The target is a YbdD/YjiX family protein from Roseobacteraceae, with this sequence: MASGPISSACMASDRRARSRALCGCIQAAADQTLSRSEQRRAVAFYKDPHSAQEIRQSDRERDERFWKAYRAYGDRAERLCR

Our starting binder is an antibody Fv: VH: QVQLQQSGPGLVKPSGTLSLTCAVSGASITSGNYLSWVRQSPGRGLEWIGGIRHTGRASYSPSLKSRVTMSVDQPKNQFSLHLTSVTAADTAVYYCARYEGWSVYWGQGTLVTVSS VL: DIQLTQSPSSLSVSVGDRVTITCRASQAIINFLAWYQQKPGKAPKLLLYAASNLQSGVPSRFSGSGSGTDFTLTISSLQPEDFATYYCQHFLGGGFFGGGTKVEIK

This is the structural model for those sequences.
């Protein structure tokens, strides 16, 4: 079972949406697609979804690279954790 | 209880500027808040206009970006919308919204009619 | 821009019916999707956030599923107070809304 920032945030979320299996799976997808620092940055989206919107609209190179990695994470999690 | 009270004119002439203000009571505007304007018309349904943070950092709908500005007056605990060069297509009910994470508090709505 | 397509645009249903409303995103949005209920003359009310999480105070007959591009709102047994218009919204680039689904009494 994968553990890390993503699985910890997932387990802390609303009880109905979480499970150990799902939270471990999305952490595994994150380990394949995001650096640990990118994973910590992504955890903020669980609490403030509008920050994802702001980063997507940013022209800063760091934000553009992060967004590309985050989309790869989302695609991998969808395929891996269905 | 957190409440959002909207103010501003309900009638605007074509080519004029639509200006609305949203006053927040029951809580201060903080860094954790996302402040937004949304409008609704029969032909387009709900339409996001833009959002702004307490620092004044804003993002706008691409279709409105050239005509819209938003601002925050943190001492007054208010945020505002300005939409320039209005036409009849801008006639709608305008809502302000205050997000705290996924939770949202809405203003009462203001019907703004663009008419000569 | 990531477009949201809701279907159907309207439903005629009876009290007690199971209602299913879909929302499809033109690109993957992971689970950055919310569902709202709106009654005439009122602001929208948040029902579900992050695709499937029930907002506090919302009855358990409401549920959401999906991730990526295809999302579903389900009302397991429609009640009289559930006749309303339902909207999805995503939070990945502009806060865009679906076109809405009006749920009407048959």
């Amino acid at each position: 079972m994968a553990s890390g920032p993503i699985s910890s945030a997932c387990m802390a979320s609303d009880r109905r949406a979480r499970s150990r299996a799902l939270c471990g799976c999305i952490q595994a997808a994150a380990d394949q697609t995001l650096s640990r620092s990118e994973q910590r940055r992504a955890v903020a989206f669980y609490k403030d979804p509008h920050s994802a919107q702001e980063i997507r609209q940013s022209d800063r190179e760091r934000d553009e690279r992060f967004w590309k990695a985050y989309r790869a994470y989302g695609d991998r999690a969808e395929r891996l954790c269905r | 209880q957190v409440q959002l009270q909207q103010s501003g004119p309900g009638l605007v002439k074509p080519s004029g500027t639509l200006s609305l203000t949203c006053a927040v009571s029951g809580a201060s505007i903080t860094s954790g808040n996302y402040l937004s304007w949304v409008r609704q018309s029969p032909g387009r349904g709900l339409e996001w206009i833009g959002g702004i943070r307490h620092t004044g950092r804003a993002s706008y709908s691409p279709s409105l970006k050239s005509r819209v500005t938003m601002s925050v007056d943190q001492p007054k605990n208010q945020f505002s919308l300005h939409l320039t060069s209005v036409t009849a297509a801008d006639t709608a009910v305008y809502y302000c919204a205050r997000y705290e994470g996924w939770s949202v508090y809405w203003g009462q709505g203001t019907l703004v009619t663009v008419s000569s | 821009d990531i477009q949201l397509t809701q279907s159907p645009s309207s439903l005629s249903v009876s009290v007690g019916d199971r209602v299913t409303i879909t929302c499809r995103a033109s690109q993957a949005i992971i689970n950055f999707l919310a569902w709202y209920q709106q009654k005439p003359g009122k602001a929208p009310k948040l029902l579900l956030y992050a695709a499937s999480n029930l907002q506090s105070g919302v009855p358990s007959r409401f549920s959401g599923s999906g991730s990526g591009t295809d999302f579903t709102l389900t009302i397991s047994s429609l009640q009289p107070e559930d006749f309303a218009t339902y909207y999805c919204q995503h939070f990945l680039g502009g806060g865009f809304f679906g076109g809405g689904t009006k749920v009407e009494i048959k």

The site is a largely helical surface, built around target residues F45 to Q57 and W67 to E78, with D14 in a nearby loop. It offers aromatic patches at F45, Y46 and W67, an acidic pair in D48 and E54, and a hydrogen-bonding partner in Q53.

Target residues carry no prefix, while H: and L: mark the binder's heavy and light chains, each numbered sequentially. Nothing here is measured: all structures and effects on binding are a model's predictions. Each design is built on the best one so far, which we call the template, and is compared with it.

## Design 1: H:R53I

We begin in CDR-H2, where H:R53 forms salt bridges with D48 and E54. With isoleucine in its place, the design scores below the template. The model cannot place this variant reliably, but a likely cause is that a hydrocarbon side chain leaves those acids without a positive partner.

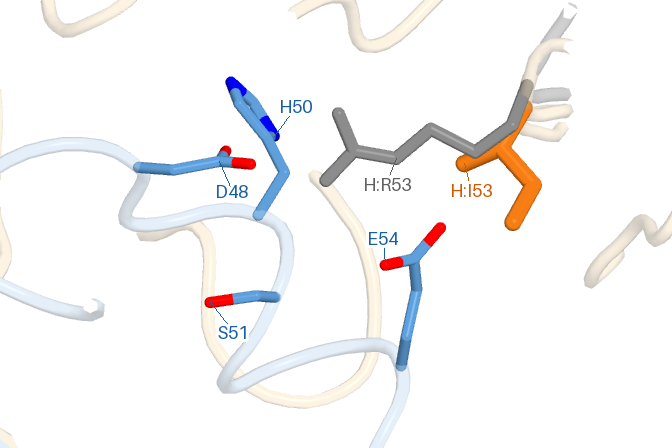
H:R53I laid onto the template's pose, with the old side chain in gray, the new one in orange, and target residues D48, H50, S51 and E54 in blue. In every panel, a dashed line is a polar contact in that particular model; the text goes by what most predictions agree on, which may be fewer bonds.

## Design 2: H:Y99F

H:Y99, in CDR-H3, rests against H50, and phenylalanine removes only its hydroxyl. Predicted affinity is essentially unchanged, so we keep the template. The ring still meets H50, which suggests that the hydroxyl adds little.

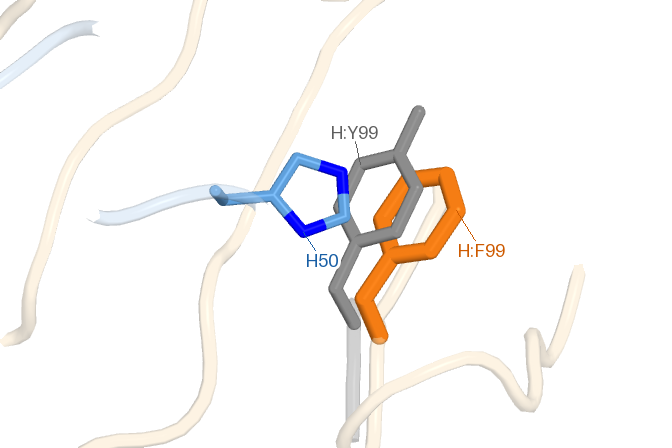
H:Y99F beside target residue H50.

## Design 3: H:Y34Q

In CDR-H1, H:Y34 lies against H50 and E54 and hydrogen-bonds to Q53. Glutamine here scores about level with the template and is not kept. It touches and hydrogen-bonds to H50. Elsewhere, the L:A28 backbone gains a hydrogen bond to R71, while H:R53 loses its packing against E54. These gains and losses may simply cancel.

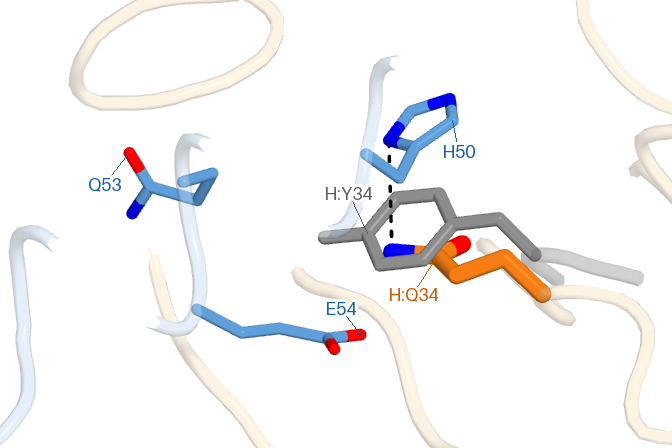
H:Y34Q with target residues H50, Q53 and E54.

## Design 4: H:W102D

Next, aspartate replaces the CDR-H3 tryptophan that covers P49 and hydrogen-bonds to the backbone of Y46. The modelled interaction gets much weaker, and no dependable pose emerges. An indole offers a broad nonpolar face and a hydrogen-bond donor, and aspartate probably suffers from having neither.

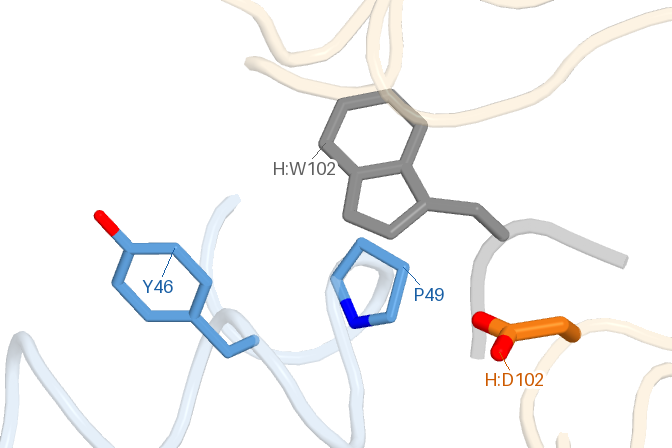
H:W102D with target residues Y46 and P49.

## Design 5: L:N53F

Over in CDR-L2, L:N53 sits against D14. Changing it to phenylalanine is expected to reduce affinity. The ring settles against S13 instead, and H:R57 is no longer close to the like-charged R60. That relief should help, so the contacts do not fully explain the result. Perhaps this polar edge of the site prefers an amide.

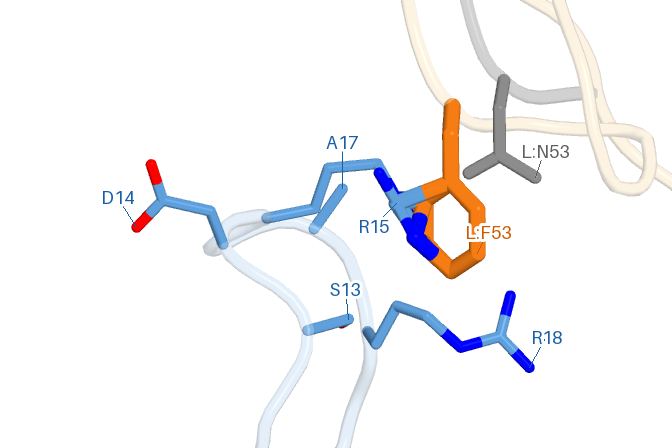
L:N53F with target residues S13, D14, R15, A17 and R18.

## Design 6: H:G101D/H:W102N

Now two CDR-H3 neighbours change together. H:G101 only grazes K47, P49 and H50, while H:W102 engages P49 and the Y46 backbone. The pair scores far below the template, with an uncertain pose. Losing the tryptophan could be enough to account for this, though we cannot separate the two mutations.

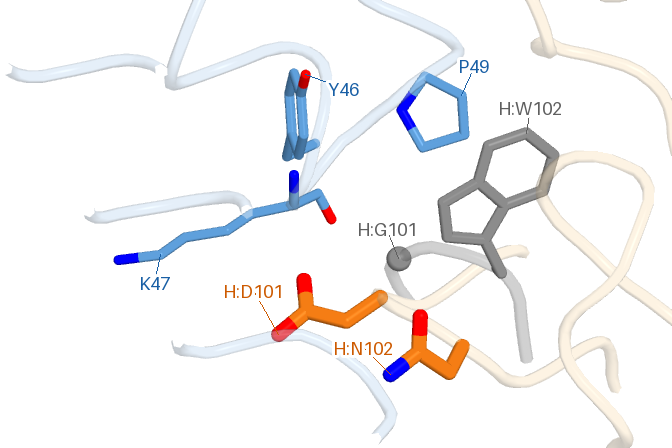
H:G101D/H:W102N laid onto the template's pose, with target residues Y46, K47 and P49.

## Design 7: L:G94A

What about adding a methyl group in CDR-L3, where L:G94 brushes Q53 and Q57? The modelled interaction holds steady, and the template stays. Alanine makes only faint contact with Q53, and the neighbouring L:G93 backbone gains a hydrogen bond to that residue. There seems to be room for a methyl, but little for it to do.

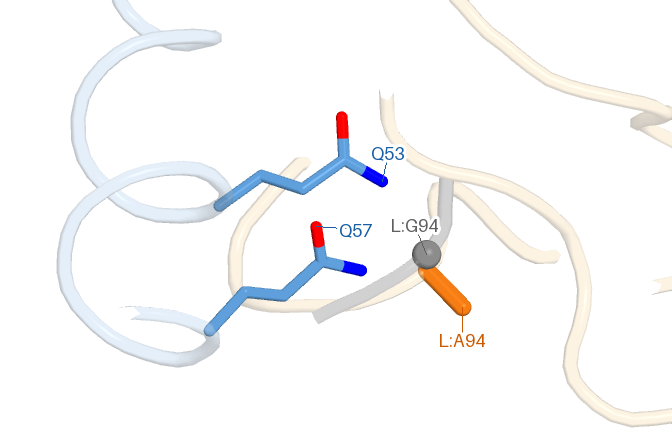
L:G94A with target residues Q53 and Q57.

## Design 8: H:W102K

We return to the tryptophan on P49 and the Y46 backbone, this time with lysine. The design scores below the template, though the drop is smaller than with aspartate. Its pose is unreliable. Lysine's long aliphatic stem might recover some packing, but apparently cannot stand in for the flat ring.

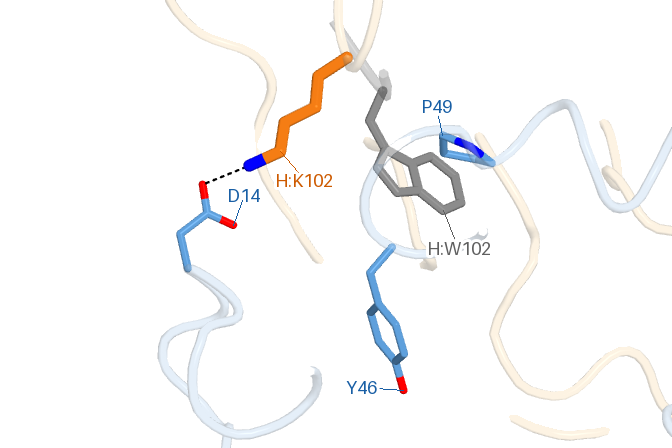
H:W102K with target residues D14, Y46 and P49.

## Design 9: L:L92V

L:L92, in CDR-L3, leans on W67. Shortening it to valine makes the modelled interaction weaker. Valine still reaches W67, so the contact alone gives no explanation. A shorter side chain that branches closer to the backbone may fit that ring less snugly.

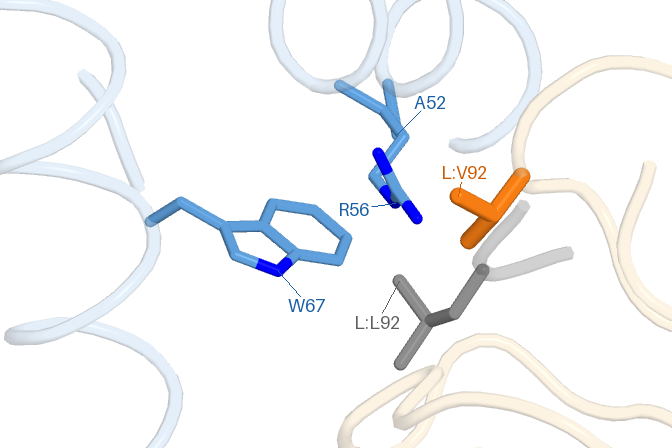
L:L92V with target residues A52, R56 and W67.

## Design 10: L:F91L

Next door, L:F91 presses against P49 and H50. Leucine leaves predicted affinity about where it is, and we stay with phenylalanine. Both contacts survive, suggesting that hydrophobic bulk matters more here than aromaticity.

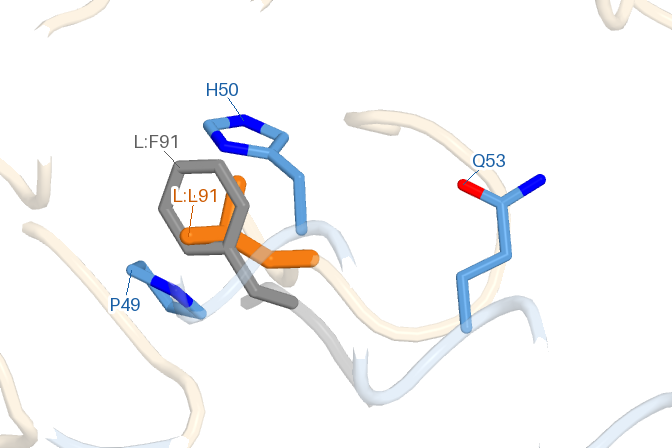
L:F91L with target residues P49, H50 and Q53.

## Design 11: H:R53N

Back at the arginine that pairs with D48 and E54, the substitute is now asparagine, polar but neutral. This mutation is expected to reduce affinity. We have no trustworthy pose, but a short amide presumably lacks both the reach and the charge to engage the acidic pair.

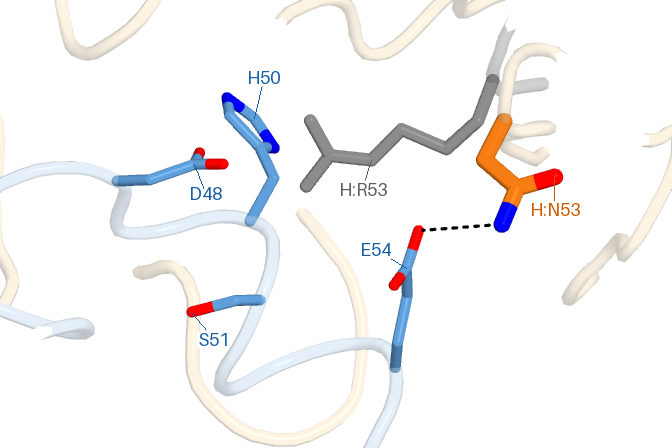
H:R53N with target residues D48, H50, S51 and E54.

## Design 12: H:R53Y

Tyrosine puts a ring and a hydroxyl in place of the same salt-bridging arginine. The design scores below the template, and its placement is again uncertain. Aliphatic, small polar and aromatic replacements have now all lost ground. Each lacks the positive charge, which makes that the simplest explanation.

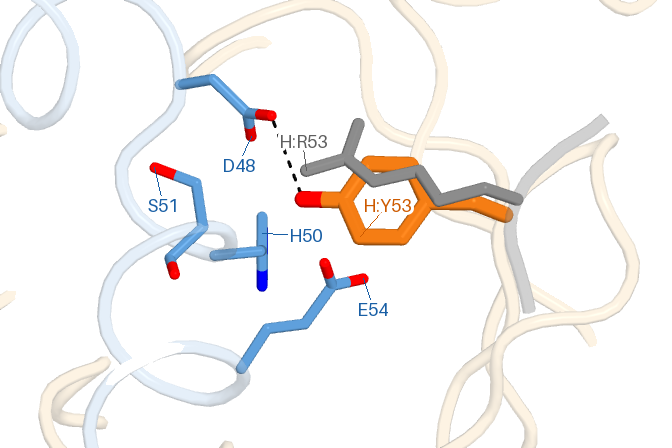
H:R53Y with target residues D48, H50, S51 and E54.

## Design 13: H:Y34S/L:N31R

Here both chains change. H:Y34 contacts H50, Q53 and E54, whereas L:N31, in CDR-L1, has no consistent partner on the target. Together the mutations are expected to enhance affinity, and this design becomes the template.

Serine keeps the contact with H50, and the new arginine forms a salt bridge with D14. Around them, H:W102 gains packing against Y46, the L:I30 backbone hydrogen-bonds to Y46, and L:F91 and Q53 form a backbone-to-backbone hydrogen bond. The charge pair may help, or the smaller residue may let the surfaces settle closer. Neither mutation is tested alone, so neither gets the credit.

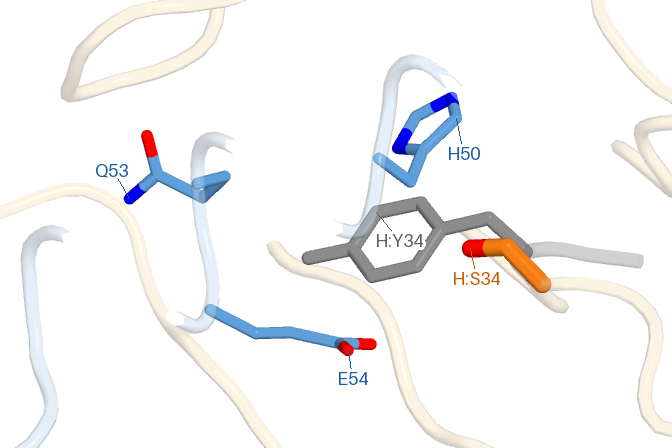
H:Y34S with target residues H50, Q53 and E54.

## Design 14: L:I30V

In the new template, L:I30 of CDR-L1 nestles against I26, Y73 and G74, with its backbone bonded to Y46. Valine trims away one carbon. The design scores above the template, and we carry it forward. Valine retains I26, Y73 and the hydrogen bond but gives up G74. With no new contact to point to, an easier fit in a tight space is only a guess.

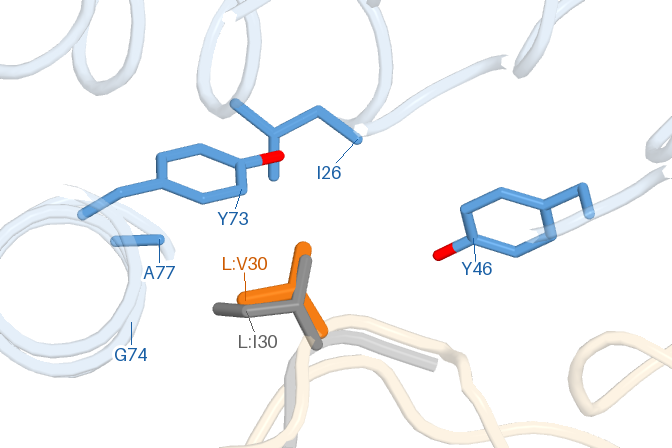
L:I30V with target residues I26, Y46, Y73, G74 and A77.

## Design 15: L:F32M

Further along CDR-L1, methionine replaces a phenylalanine that lies against F45, Y46, P49 and A52. The modelled interaction gets stronger, making this our template.

Methionine keeps F45, Y46 and P49. Meanwhile L:A28 gains a backbone hydrogen bond to R71 and contact with E78, and the L:G93 backbone bonds to Q53, although L:T69 loses its hydrogen bond to E78. A flexible side chain may cover the hydrophobic patch while allowing the nearby loops to seat better.

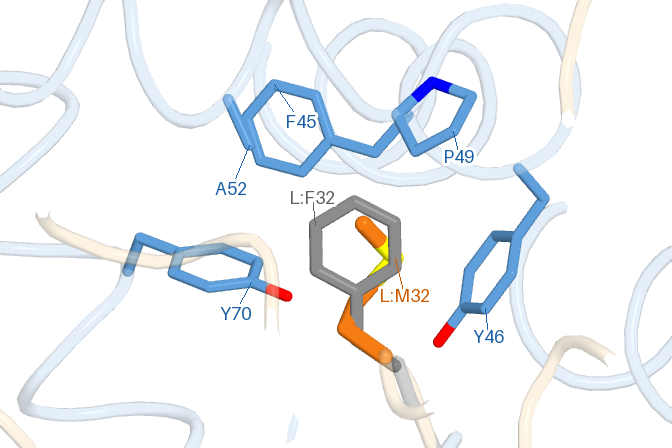
L:F32M with target residues F45, Y46, P49, A52 and Y70.

## Design 16: H:G101V

H:G101 now skims K47 and P49, and valine gives this CDR-H3 position a branched side chain. The result scores far below the template.

Valine meets K47, and the whole pose shifts. L:R31 picks up L22 and L:L92 picks up F45, but H:Y99 leaves H50. The hydrogen bonds from H:W102 to the Y46 backbone and from the H:Y60 backbone to Q57 also disappear. Glycine probably matters for the space or backbone shape it allows, even though it touches so little.

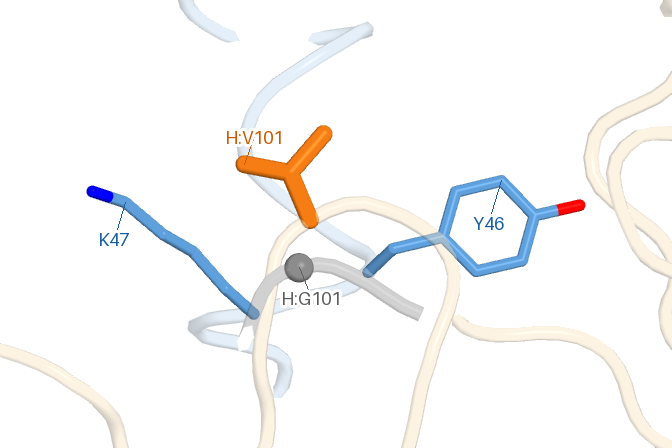
H:G101V with the template laid onto the new pose, showing target residues Y46 and K47.

## Design 17: L:V30Y/L:G93D

L:V30 sits against I26 and Y73 and bonds to Y46 through its backbone, while the backbone of L:G93, in CDR-L3, bonds to Q53. Swapping in tyrosine and aspartate is expected to reduce affinity sharply.

The tyrosine lies along Y70, R71 and G74 instead, hydrogen-bonding to D75 and the R71 backbone. Aspartate loses the bond to Q53 and scarcely reaches it or R56. H:W102 no longer packs against Y46, and L:A28 lets go of R71 and G74. The ring may be too large for valine's niche, but either mutation could be responsible.

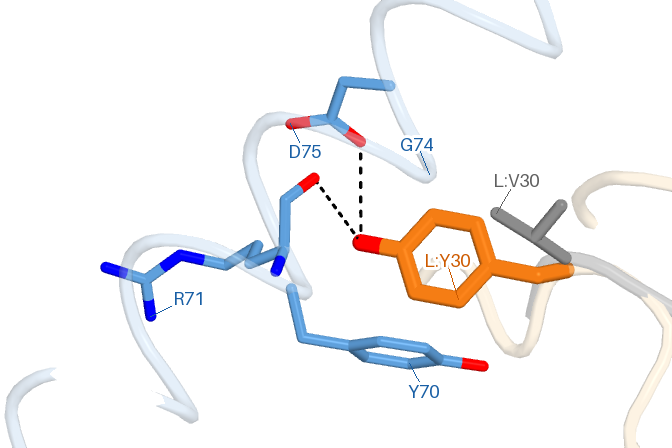
L:V30Y with the template laid onto the new pose, showing target residues Y70, R71, G74 and D75.

## Design 18: H:S59L/L:G93K

Leucine replaces H:S59, a CDR-H2 residue now in light contact with Q53, E54 and Q57, and lysine replaces the L:G93 that bonds to Q53. The modelled interaction gets far weaker, so the template stands.

Leucine packs against Q53, E54 and Q57, while lysine brings its positive charge up against R56. L:T69 gains hydrogen bonding to E78, but H:Y60 loses its bond to Q57, and L:A28 loses R71 and E78. Charge repulsion is a plausible cause, though the leucine may contribute too.

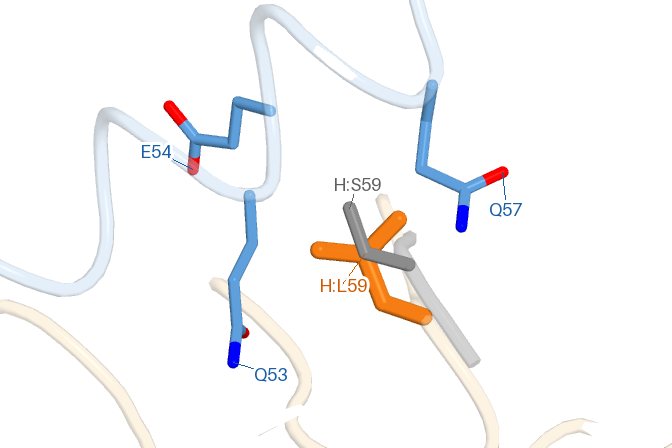
H:S59L with target residues Q53, E54 and Q57.

## The resulting binder

The best overall is design 15, which carries H:Y34S/L:I30V/L:N31R/L:F32M. It scores far above the starting antibody, and its interface is predicted with confidence.

Here is its sequence: VH: QVQLQQSGPGLVKPSGTLSLTCAVSGASITSGNSLSWVRQSPGRGLEWIGGIRHTGRASYSPSLKSRVTMSVDQPKNQFSLHLTSVTAADTAVYYCARYEGWSVYWGQGTLVTVSS VL: DIQLTQSPSSLSVSVGDRVTITCRASQAIVRMLAWYQQKPGKAPKLLLYAASNLQSGVPSRFSGSGSGTDFTLTISSLQPEDFATYYCQHFLGGGFFGGGTKVEIK

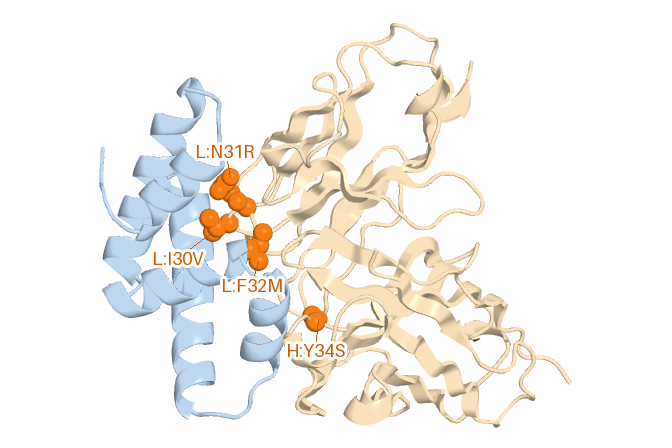
The whole final complex, with the target in pale blue, the binder in pale orange, and side chains that differ from the start as orange spheres.

So what does this target want from a binder? On the heavy chain, the predictions favor a long, positive side chain at H:R53, facing D48 and E54. They also favor tryptophan at H:W102, against Y46 and P49, with glycine just before it. Around H50 there is more freedom: H:Y99 tolerates phenylalanine, and the position of H:S34 accommodates polar residues of several sizes.

On the light chain, they favor a compact hydrophobic residue at L:V30 against I26 and Y73, a flexible one at L:M32 over F45, Y46 and P49, hydrophobic bulk at L:F91, and leucine at L:L92 beside W67. L:R31 is supported only together with H:S34, and in the final model it rests against C10, so its earlier salt bridge to D14 is not something to rely on. The backbones of L:F91, L:G93 and L:G94 hold Q53 through hydrogen bonds.

The predictions argue against neutral replacements for H:R53, charged ones for H:W102, valine at H:G101 or L:L92, and phenylalanine at L:N53. More tentatively, since these appear only in paired mutations, they discourage a large ring at L:V30, leucine at H:S59, and a charge of either sign at L:G93.